# Side-chain changes in a nanobody against a bacterial YbjN domain-containing protein

The starting design was a nanobody (VHH) modelled against strands and adjoining loops of a bacterial YbjN domain-containing protein.

Target sequence: MVNREDVVNFLHRMDLEFEEVAEGMWTAYPDEQDGGAPLVINHAPPLLVFRLKVLDVPQDQQKCSDLYRALLRANATELVHAAYGLEEDDVILTESLELENLDFNEFQATVDSFQMALATHLDSLAGYRDC

Starting design: QVQLQESGGGLVQAGGSLRLSCAASERISNIFGIGWYRQAPGKEREFVATILRLGKIYYADSVKGRFTISRDNAKNTVYLQMNSLKPEDTAVYYCAALVFRHFSGYMYWGQGTQVTVSS

Modelled complex:
Amino acid sequence: MVNREDVVNFLHRMDLEFEEVAEGMWTAYPDEQDGGAPLVINHAPPLLVFRLKVLDVPQDQQKCSDLYRALLRANATELVHAAYGLEEDDVILTESLELENLDFNEFQATVDSFQMALATHLDSLAGYRDC
Amino acid sequence: QVQLQESGGGLVQAGGSLRLSCAASERISNIFGIGWYRQAPGKEREFVATILRLGKIYYADSVKGRFTISRDNAKNTVYLQMNSLKPEDTAVYYCAALVFRHFSGYMYWGQGTQVTVSS
């Protein structure tokens, strides 16, 4: 089973800036733009959990309806790994990997999917933010 | 935040059984994953079993076929049924919950309950 030290080695091999902010919890910044939300990675055996806040759920009901439709379509047709979801009043990207069979290729593919999603969707999703 | 209380530990002879309970302060149907971990003296804490919110269950290889994790949402409790116990199962058993709040993941730990398996 992949341990904390293995995850740290994976992060170094990705050449990402990261920080361990609590035991088994790291923040990294996959988006090249300054001010992007951190990718939060949790080592919580038997899982490695990846989460990133994308935006706040808007207050406008019509914006919510359009946003949810766009997110569901992106999940179905554009994401290879990870999925958009809701957590309280946040739109998030999330993925969970099993530690038992985890290798660097799967770790890298997951981080790459988060990077691609941000690069592809963030500007188009910005229109759903409240003003 | 989430408070966890373990119970059911004790002394048992090899081949015996124990049932551990973990009572949670929040509804367990709202917790991403809750499970059991153990730590023997001088060893690192190790994963034993977990049950995810949607019902998927994981076991460590060392306990597969002997231990069963279950939950009762009405009693807000997770159980670990431990059968065919071995001296190697001697450890402090911790209940732990993975909770997501404000887009961060938190592991909340109980105080632990001692399980001692005599030969």
């Amino acid at each position: 089973m992949v341990n904390r030290e293995d995850v740290v080695n994976f992060l170094h091999r990705m050449d990402l800036e990261f920080e361990e902010v609590a035991e088994g919890m790291w923040t990294a910044y996959p988006d090249e733009q300054d001010g992007g939300a951190p990718l939060v990675i949790n080592h919580a055996p038997p899982l490695l959990v990846f989460r990133l806040k994308v935006l706040d759920v808007p207050q406008d009901q019509q914006k919510c309806s359009d946003l949810y439709r766009a997110l569901l379509r992106a999940n179905a047709t554009e994401l290879v790994h990870a999925a958009y979801g809701l957590e309280e009043d946040d739109v998030i990207l999330t993925e969970s990997l099993e530690l038992e069979n985890l290798d660097f290729n799967e770790f890298q593919a997951t981080v790459d999917s988060f990077q691609m999603a941000l690069a592809t969707h963030l500007d188009s999703l910005a229109g759903y933010r409240d003003c | 935040q989430v408070q966890l209380q373990e119970s059911g530990g004790g002394l048992v002879q090899a081949g015996g059984s124990l049932r551990l309970s973990c009572a949670a302060s929040e509804r367990i149907s709202n917790i991403f994953g809750i499970g059991w971990y153990r730590q023997a003296p001088g060893k690192e804490r190790e994963f034993v079993a977990t049950i995810l919110r949607l019902g998927k269950i994981y076991y460590a290889d060392s306990v597969k076929g002997r231990f069963t994790i279950s939950r009762d949402n009405a009693k807000n409790t997770v159980y670990l049924q431990m059968n065919s116990l071995k001296p190697e199962d001697t450890a402090v058993y911790y209940c732990a919950a993975l909770v997501f709040r404000h887009f961060s993941g938190y592991m909340y730990w109980g105080q632990g309950t001692q399980v001692t398996v005599s030969s």

Residues are numbered sequentially along each chain, not by an antibody scheme. All structures and effects on binding were computed, and none was measured.

Binder Y37, F47, T50 and Y58 gathered around the target's P45–P46 loop, while binder F32 and L52 rested on target L47. In CDR3, L98 and M107 met target A44, F100 lay against target V49 and R51, and F103 reached target K53.

## Trial 1: I28L, H102G and F103Y

The I28L/H102G/F103Y variant was predicted to bind better than the start. In CDR3, H102 had grazed target E88, whereas G102 formed a backbone hydrogen bond to target R51, perhaps permitted by glycine's flexibility. Y103 lost its predecessor's backbone hydrogen bond to target E87 but extended its packing from target K53 to P38, V40 and R51. Position 28 in CDR1 had no steady contact either way. All three changes were carried forward, their separate contributions unresolved.

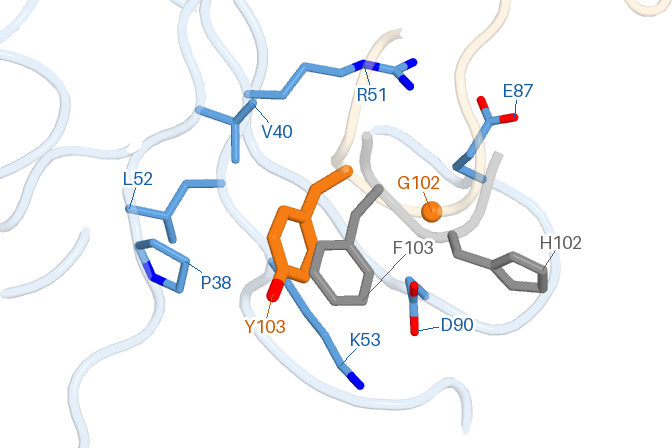
F103Y and H102G near target P38, V40, R51 and K53, with old side chains gray, new ones orange and target residues blue. The close-ups each come from a single predicted structure, whose polar contacts are dashed; the description keeps to bonds found in a majority of the models.

## Trial 2: F32W, Y58I and L98F

The computed effect of F32W, Y58I and L98F was strongly unfavorable for binding, relative to the best design so far. Beforehand, F32 had contacted target V49, Y58 had covered target P46, L47 and E98, and L98 had brushed target A44 and V49. The variant could not be placed reliably, so crowding by the larger rings and loss of tyrosine packing remained conjectures.

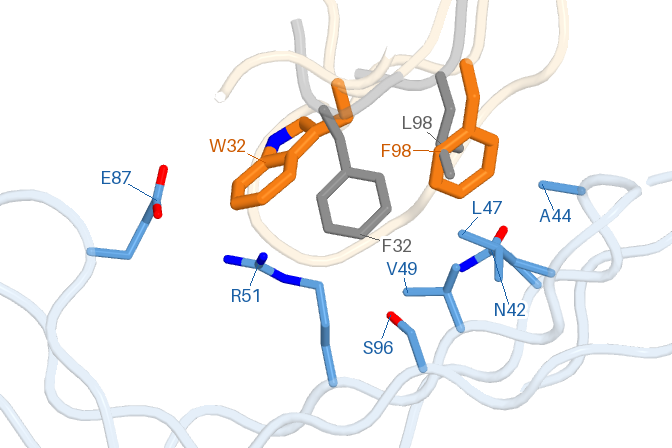
F32W and L98F near target A44, L47 and V49.

## Trial 3: G33L

The predicted outcome of G33L was improved engagement of the target. Glycine at this CDR1 position had made no lasting contact, whereas leucine settled against target L47, and binder L98 gained packing with target N42. Added hydrophobic contact plausibly explained the gain, and the change was kept.

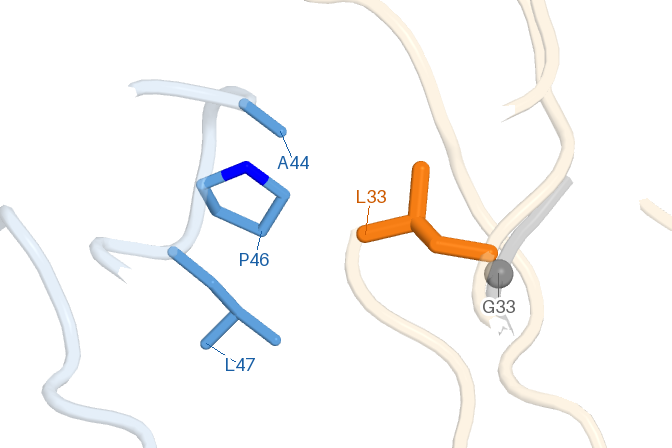
G33L near target A44, P46 and L47.

## Trial 4: T50Y

The T50Y change badly hurt predicted binding. In CDR2, threonine had rested on target P46. Tyrosine spread over target P45, P46 and L47 and hydrogen-bonded to the target A44 backbone, but binder L33, Y37 and F47 lost their packing with target L47, P45 and M1, respectively. The large ring appeared to make its contacts at its neighbors' expense.

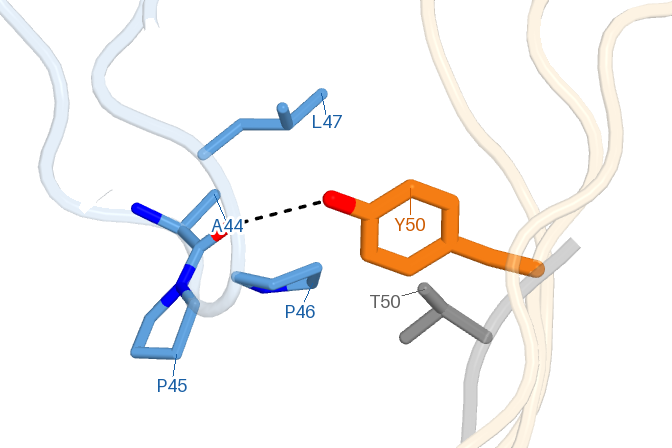
T50Y beside target A44, P45, P46 and L47.

## Trial 5: L98M, Y103E and G105L

With L98M, Y103E and G105L, the binder's modelled hold was far looser. M98 kept target A44 but lost N42, and E103 kept target K53 but lost P38 and V40. L105 pressed against target N42 and V49, where glycine had only skimmed the surface. Framework packing on target P45 and M1 also disappeared, suggesting that the altered CDR3 disturbed the wider fit.

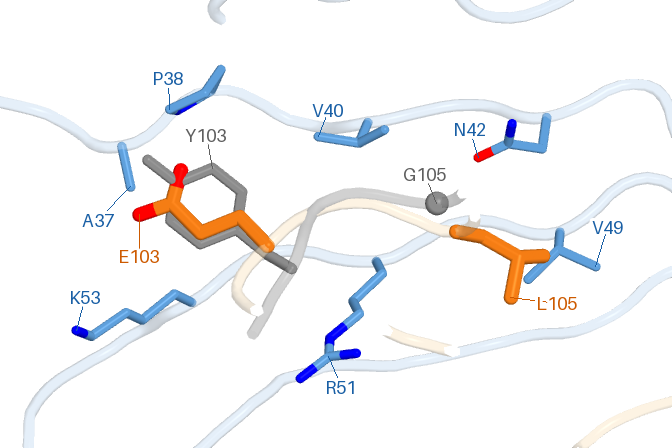
Y103E and G105L near target V40, N42, V49 and K53.

## Trial 6: R101K

The R101K variant was predicted to bind about as well as the best design so far. Neither positively charged side chain held a steady contact from this CDR3 position, consistent with a tolerated exchange. R101 was retained.

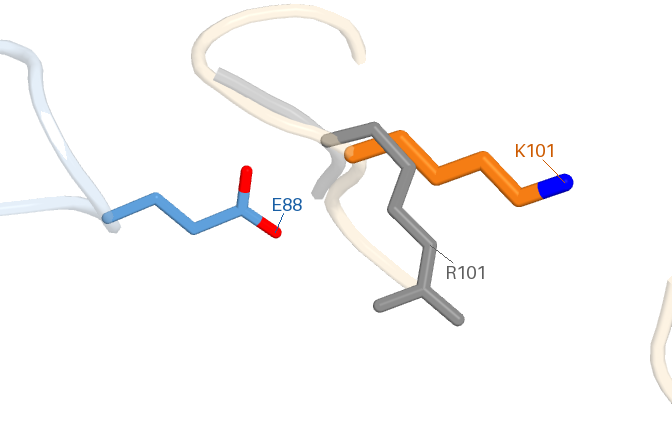
R101K near target E88.

## Trial 7: L52N, F100L and Y103L

The computed effect of L52N, F100L and Y103L was unfavorable for binding. Polar N52 gave up leucine's hydrophobic contact with target L47. L100 kept target R51 but lost V49, while L103 kept target P38 and V40 but lost K53. Reduced packing may have outweighed a new backbone hydrogen bond from binder G102 to target E87.

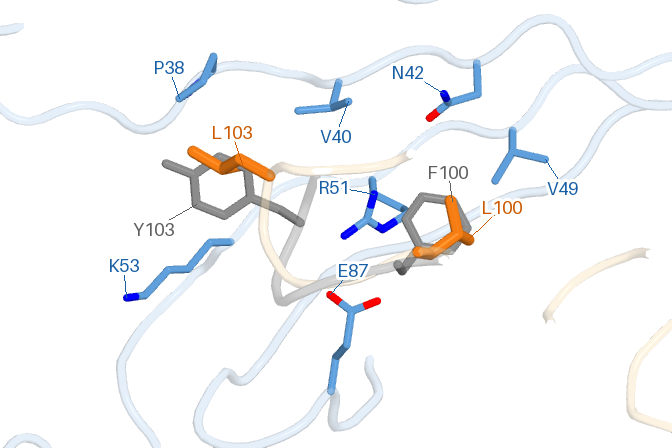
Y103L and F100L near target P38, V40, V49 and R51.

## Trial 8: F100R and R101H

For F100R with R101H, the predicted outcome was a loss of engagement. R100 preserved phenylalanine's packing with target V49 and R51, adding a salt bridge to target E87 and a hydrogen bond to target T94. However, it also brought positive charge close to target R51, and repulsion may have outweighed those gains. H101 only brushed target R51, E88 and D90, where arginine had had no steady partner.

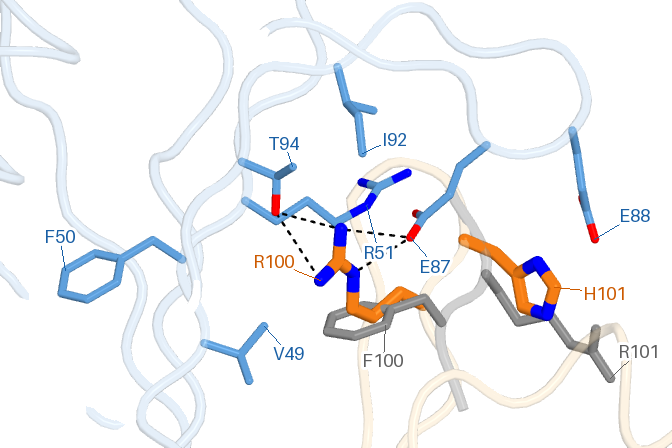
F100R and R101H near target V49, R51, E87 and T94.

## Trial 9: L52I, L98E and Y103F

Together, L52I, L98E and Y103F severely hurt predicted binding. I52 retained only a faint contact with target L47, and F103 shifted from target P38 and V40 to target L52 and I92, keeping K53. E98 exchanged packing on target N42 and A44 for a hydrogen bond to N42. Partly burying its charge may have been costly, although this was not isolated.

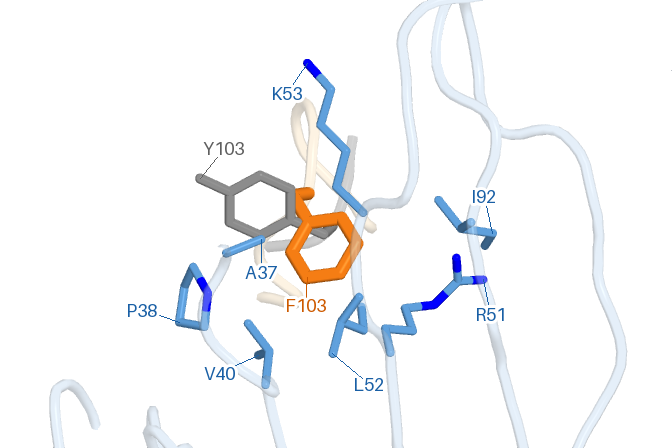
Y103F near target P38, L52, K53 and I92.

## Trial 10: Y103D

Y103D left the modelled hold neither noticeably tighter nor looser. Tyrosine had lain against target P38, V40 and K53, while aspartate scarcely reached the first two. Binder L98 gained target V49, and binder F47 lost target M1. The ring thus appeared dispensable despite its contacts, though Y103 stayed in the best design so far.

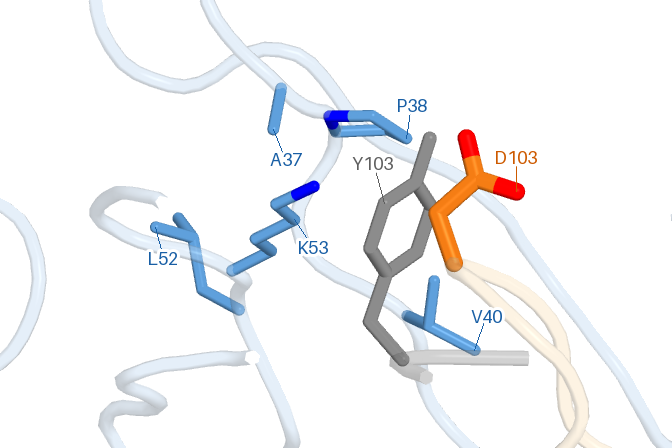
Y103D near target P38, V40 and K53.

## Trial 11: R53Q and L54G

The R53Q/L54G variant was predicted to bind better. In CDR2, R53 had sat near the likewise positive target R51, whereas neutral Q53 lightly touched target E87. Position 54 had no steady contact before or after. Binder L98 gained target V49, and binder D61 no longer lay near target E100, although binder L33 and F47 lost target L47 and M1, respectively. Relief of charge repulsion was a plausible cause, but glycine's flexibility could also have contributed. Both changes were carried forward.

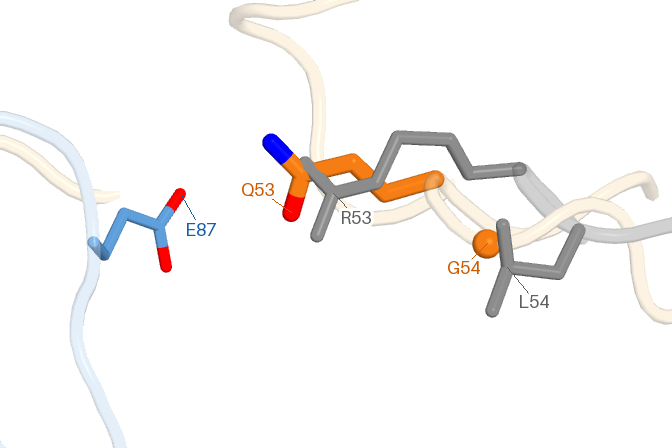
R53Q and L54G near target E87.

## Trial 12: N30Y, L98D and Y103W

The computed effect of N30Y, L98D and Y103W was strongly unfavorable for binding. In CDR1, Y30 lost asparagine's marginal contact with target E88. W103 kept target P38 and K53 but lost A37. D98 replaced packing on target N42 and V49 with a hydrogen bond to N42 and a salt bridge to target R51, possibly a poor exchange for nonpolar contact.

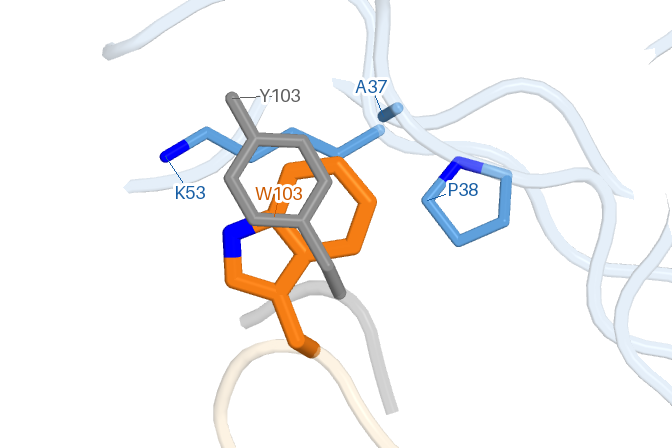
Y103W near target A37, P38 and K53.

## Trial 13: Q53L and F100D

The predicted outcome of Q53L with F100D was reduced engagement. L53 lost glutamine's light touch on target E87. D100 gave up packing with target V49 and R51 and placed negative charge near target E87 and E88, probably a repulsive arrangement. Binder R101 took over that packing and formed a salt bridge with target E87, while binder Y103 lost target A37 and K53.

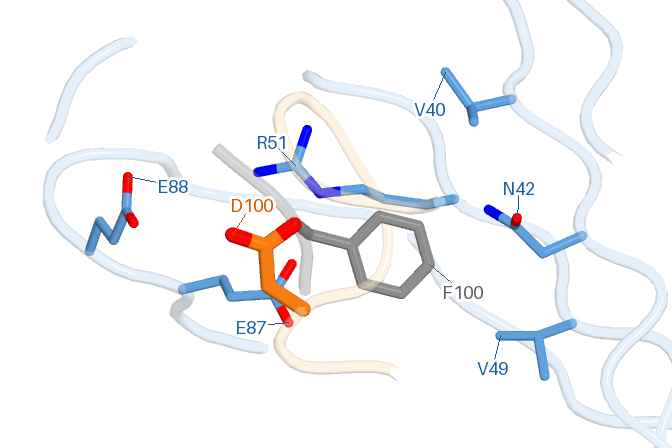
F100D near target V49, R51, E87 and E88.

## Trial 14: F100G

The F100G change hurt predicted binding. Removing the ring erased its packing with target V49 and R51, leaving only a glancing contact with target E87. New contacts from binder Y106 to target A22 and M25 did not compensate. This single change suggested that the phenylalanine packing itself mattered.

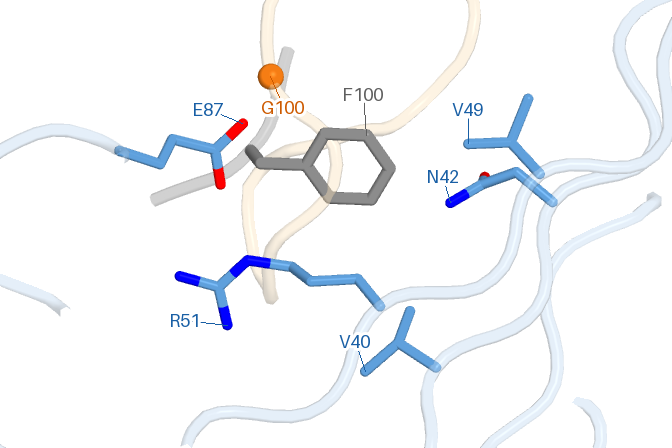
F100G near target V49, R51 and E87.

## Trial 15: N30H, T50W and F100D

With N30H, T50W and F100D, the expected hold was far looser. Previously, N30 had grazed target E88, T50 had grazed target P45 and P46, and F100 had covered target V49 and R51. No dependable arrangement emerged, so new contacts could not explain the result, though it agreed with the earlier costs of enlarging T50 and removing F100.

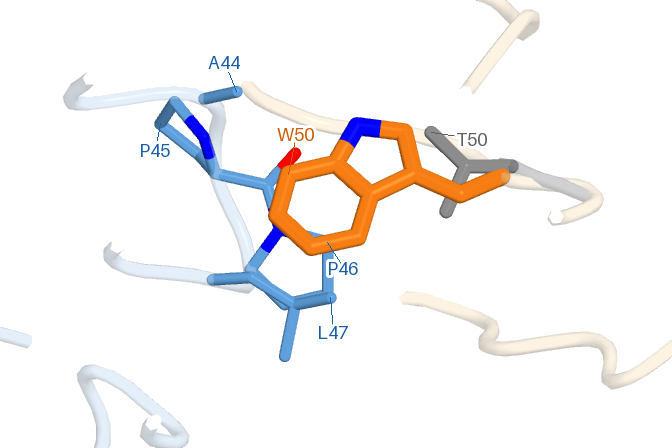
T50W, laid onto the earlier design's pose, near target A44, P45, P46 and L47.

## Trial 16: L98D

The L98D variant was predicted to bind far worse. Aspartate again traded packing on target N42 and V49 for a hydrogen bond to N42 and a salt bridge to target R51, and binder F100 lost target V49. Regained contacts with target L47 and E98 did not rescue it. Stripping water from the carboxylate probably cost more than its polar bonds returned, and this change alone could have accounted for trial 12.

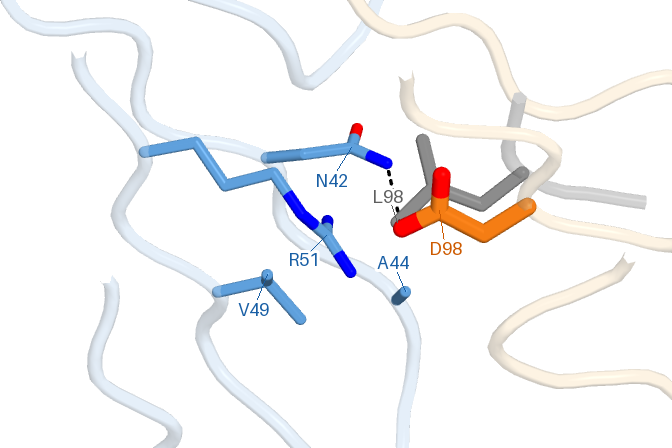
L98D near target N42, V49 and R51.

## The best design and what the target favored

The overall best design came from trial 11 and carried I28L, G33L, R53Q, L54G, H102G and F103Y. Its interface was modelled with confidence, and it was predicted to bind far better than the start.

Final design: QVQLQESGGGLVQAGGSLRLSCAASERLSNIFLIGWYRQAPGKEREFVATILQGGKIYYADSVKGRFTISRDNAKNTVYLQMNSLKPEDTAVYYCAALVFRGYSGYMYWGQGTQVTVSS

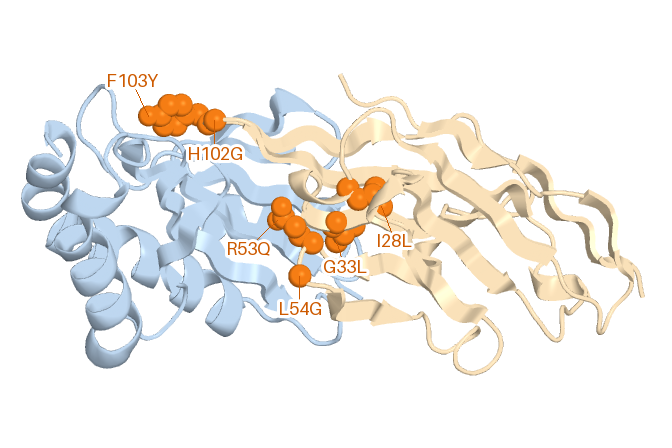
The final complex, with the target pale blue, the binder pale orange and side chains that differ from the start as orange spheres.

The predictions favored a largely hydrophobic and aromatic binder face: Y37, F47 and Y58 around target P45 and P46, L52 on target L47, M107 on target A44, and F32, L98 and F100 around target V49. Single changes supported leucine at binder positions 33 and 98, phenylalanine at 100 and compact threonine at 50. A neutral residue at 53 and glycines at 54 and 102 were favored only in combinations, while 101 tolerated lysine and 103 tolerated aspartate.

The predictions disfavored bulky rings at 50, acidic residues at 98, and charge or loss of the ring at 100. At these positions, added hydrogen bonds or salt bridges did not make up for giving up the original side chain.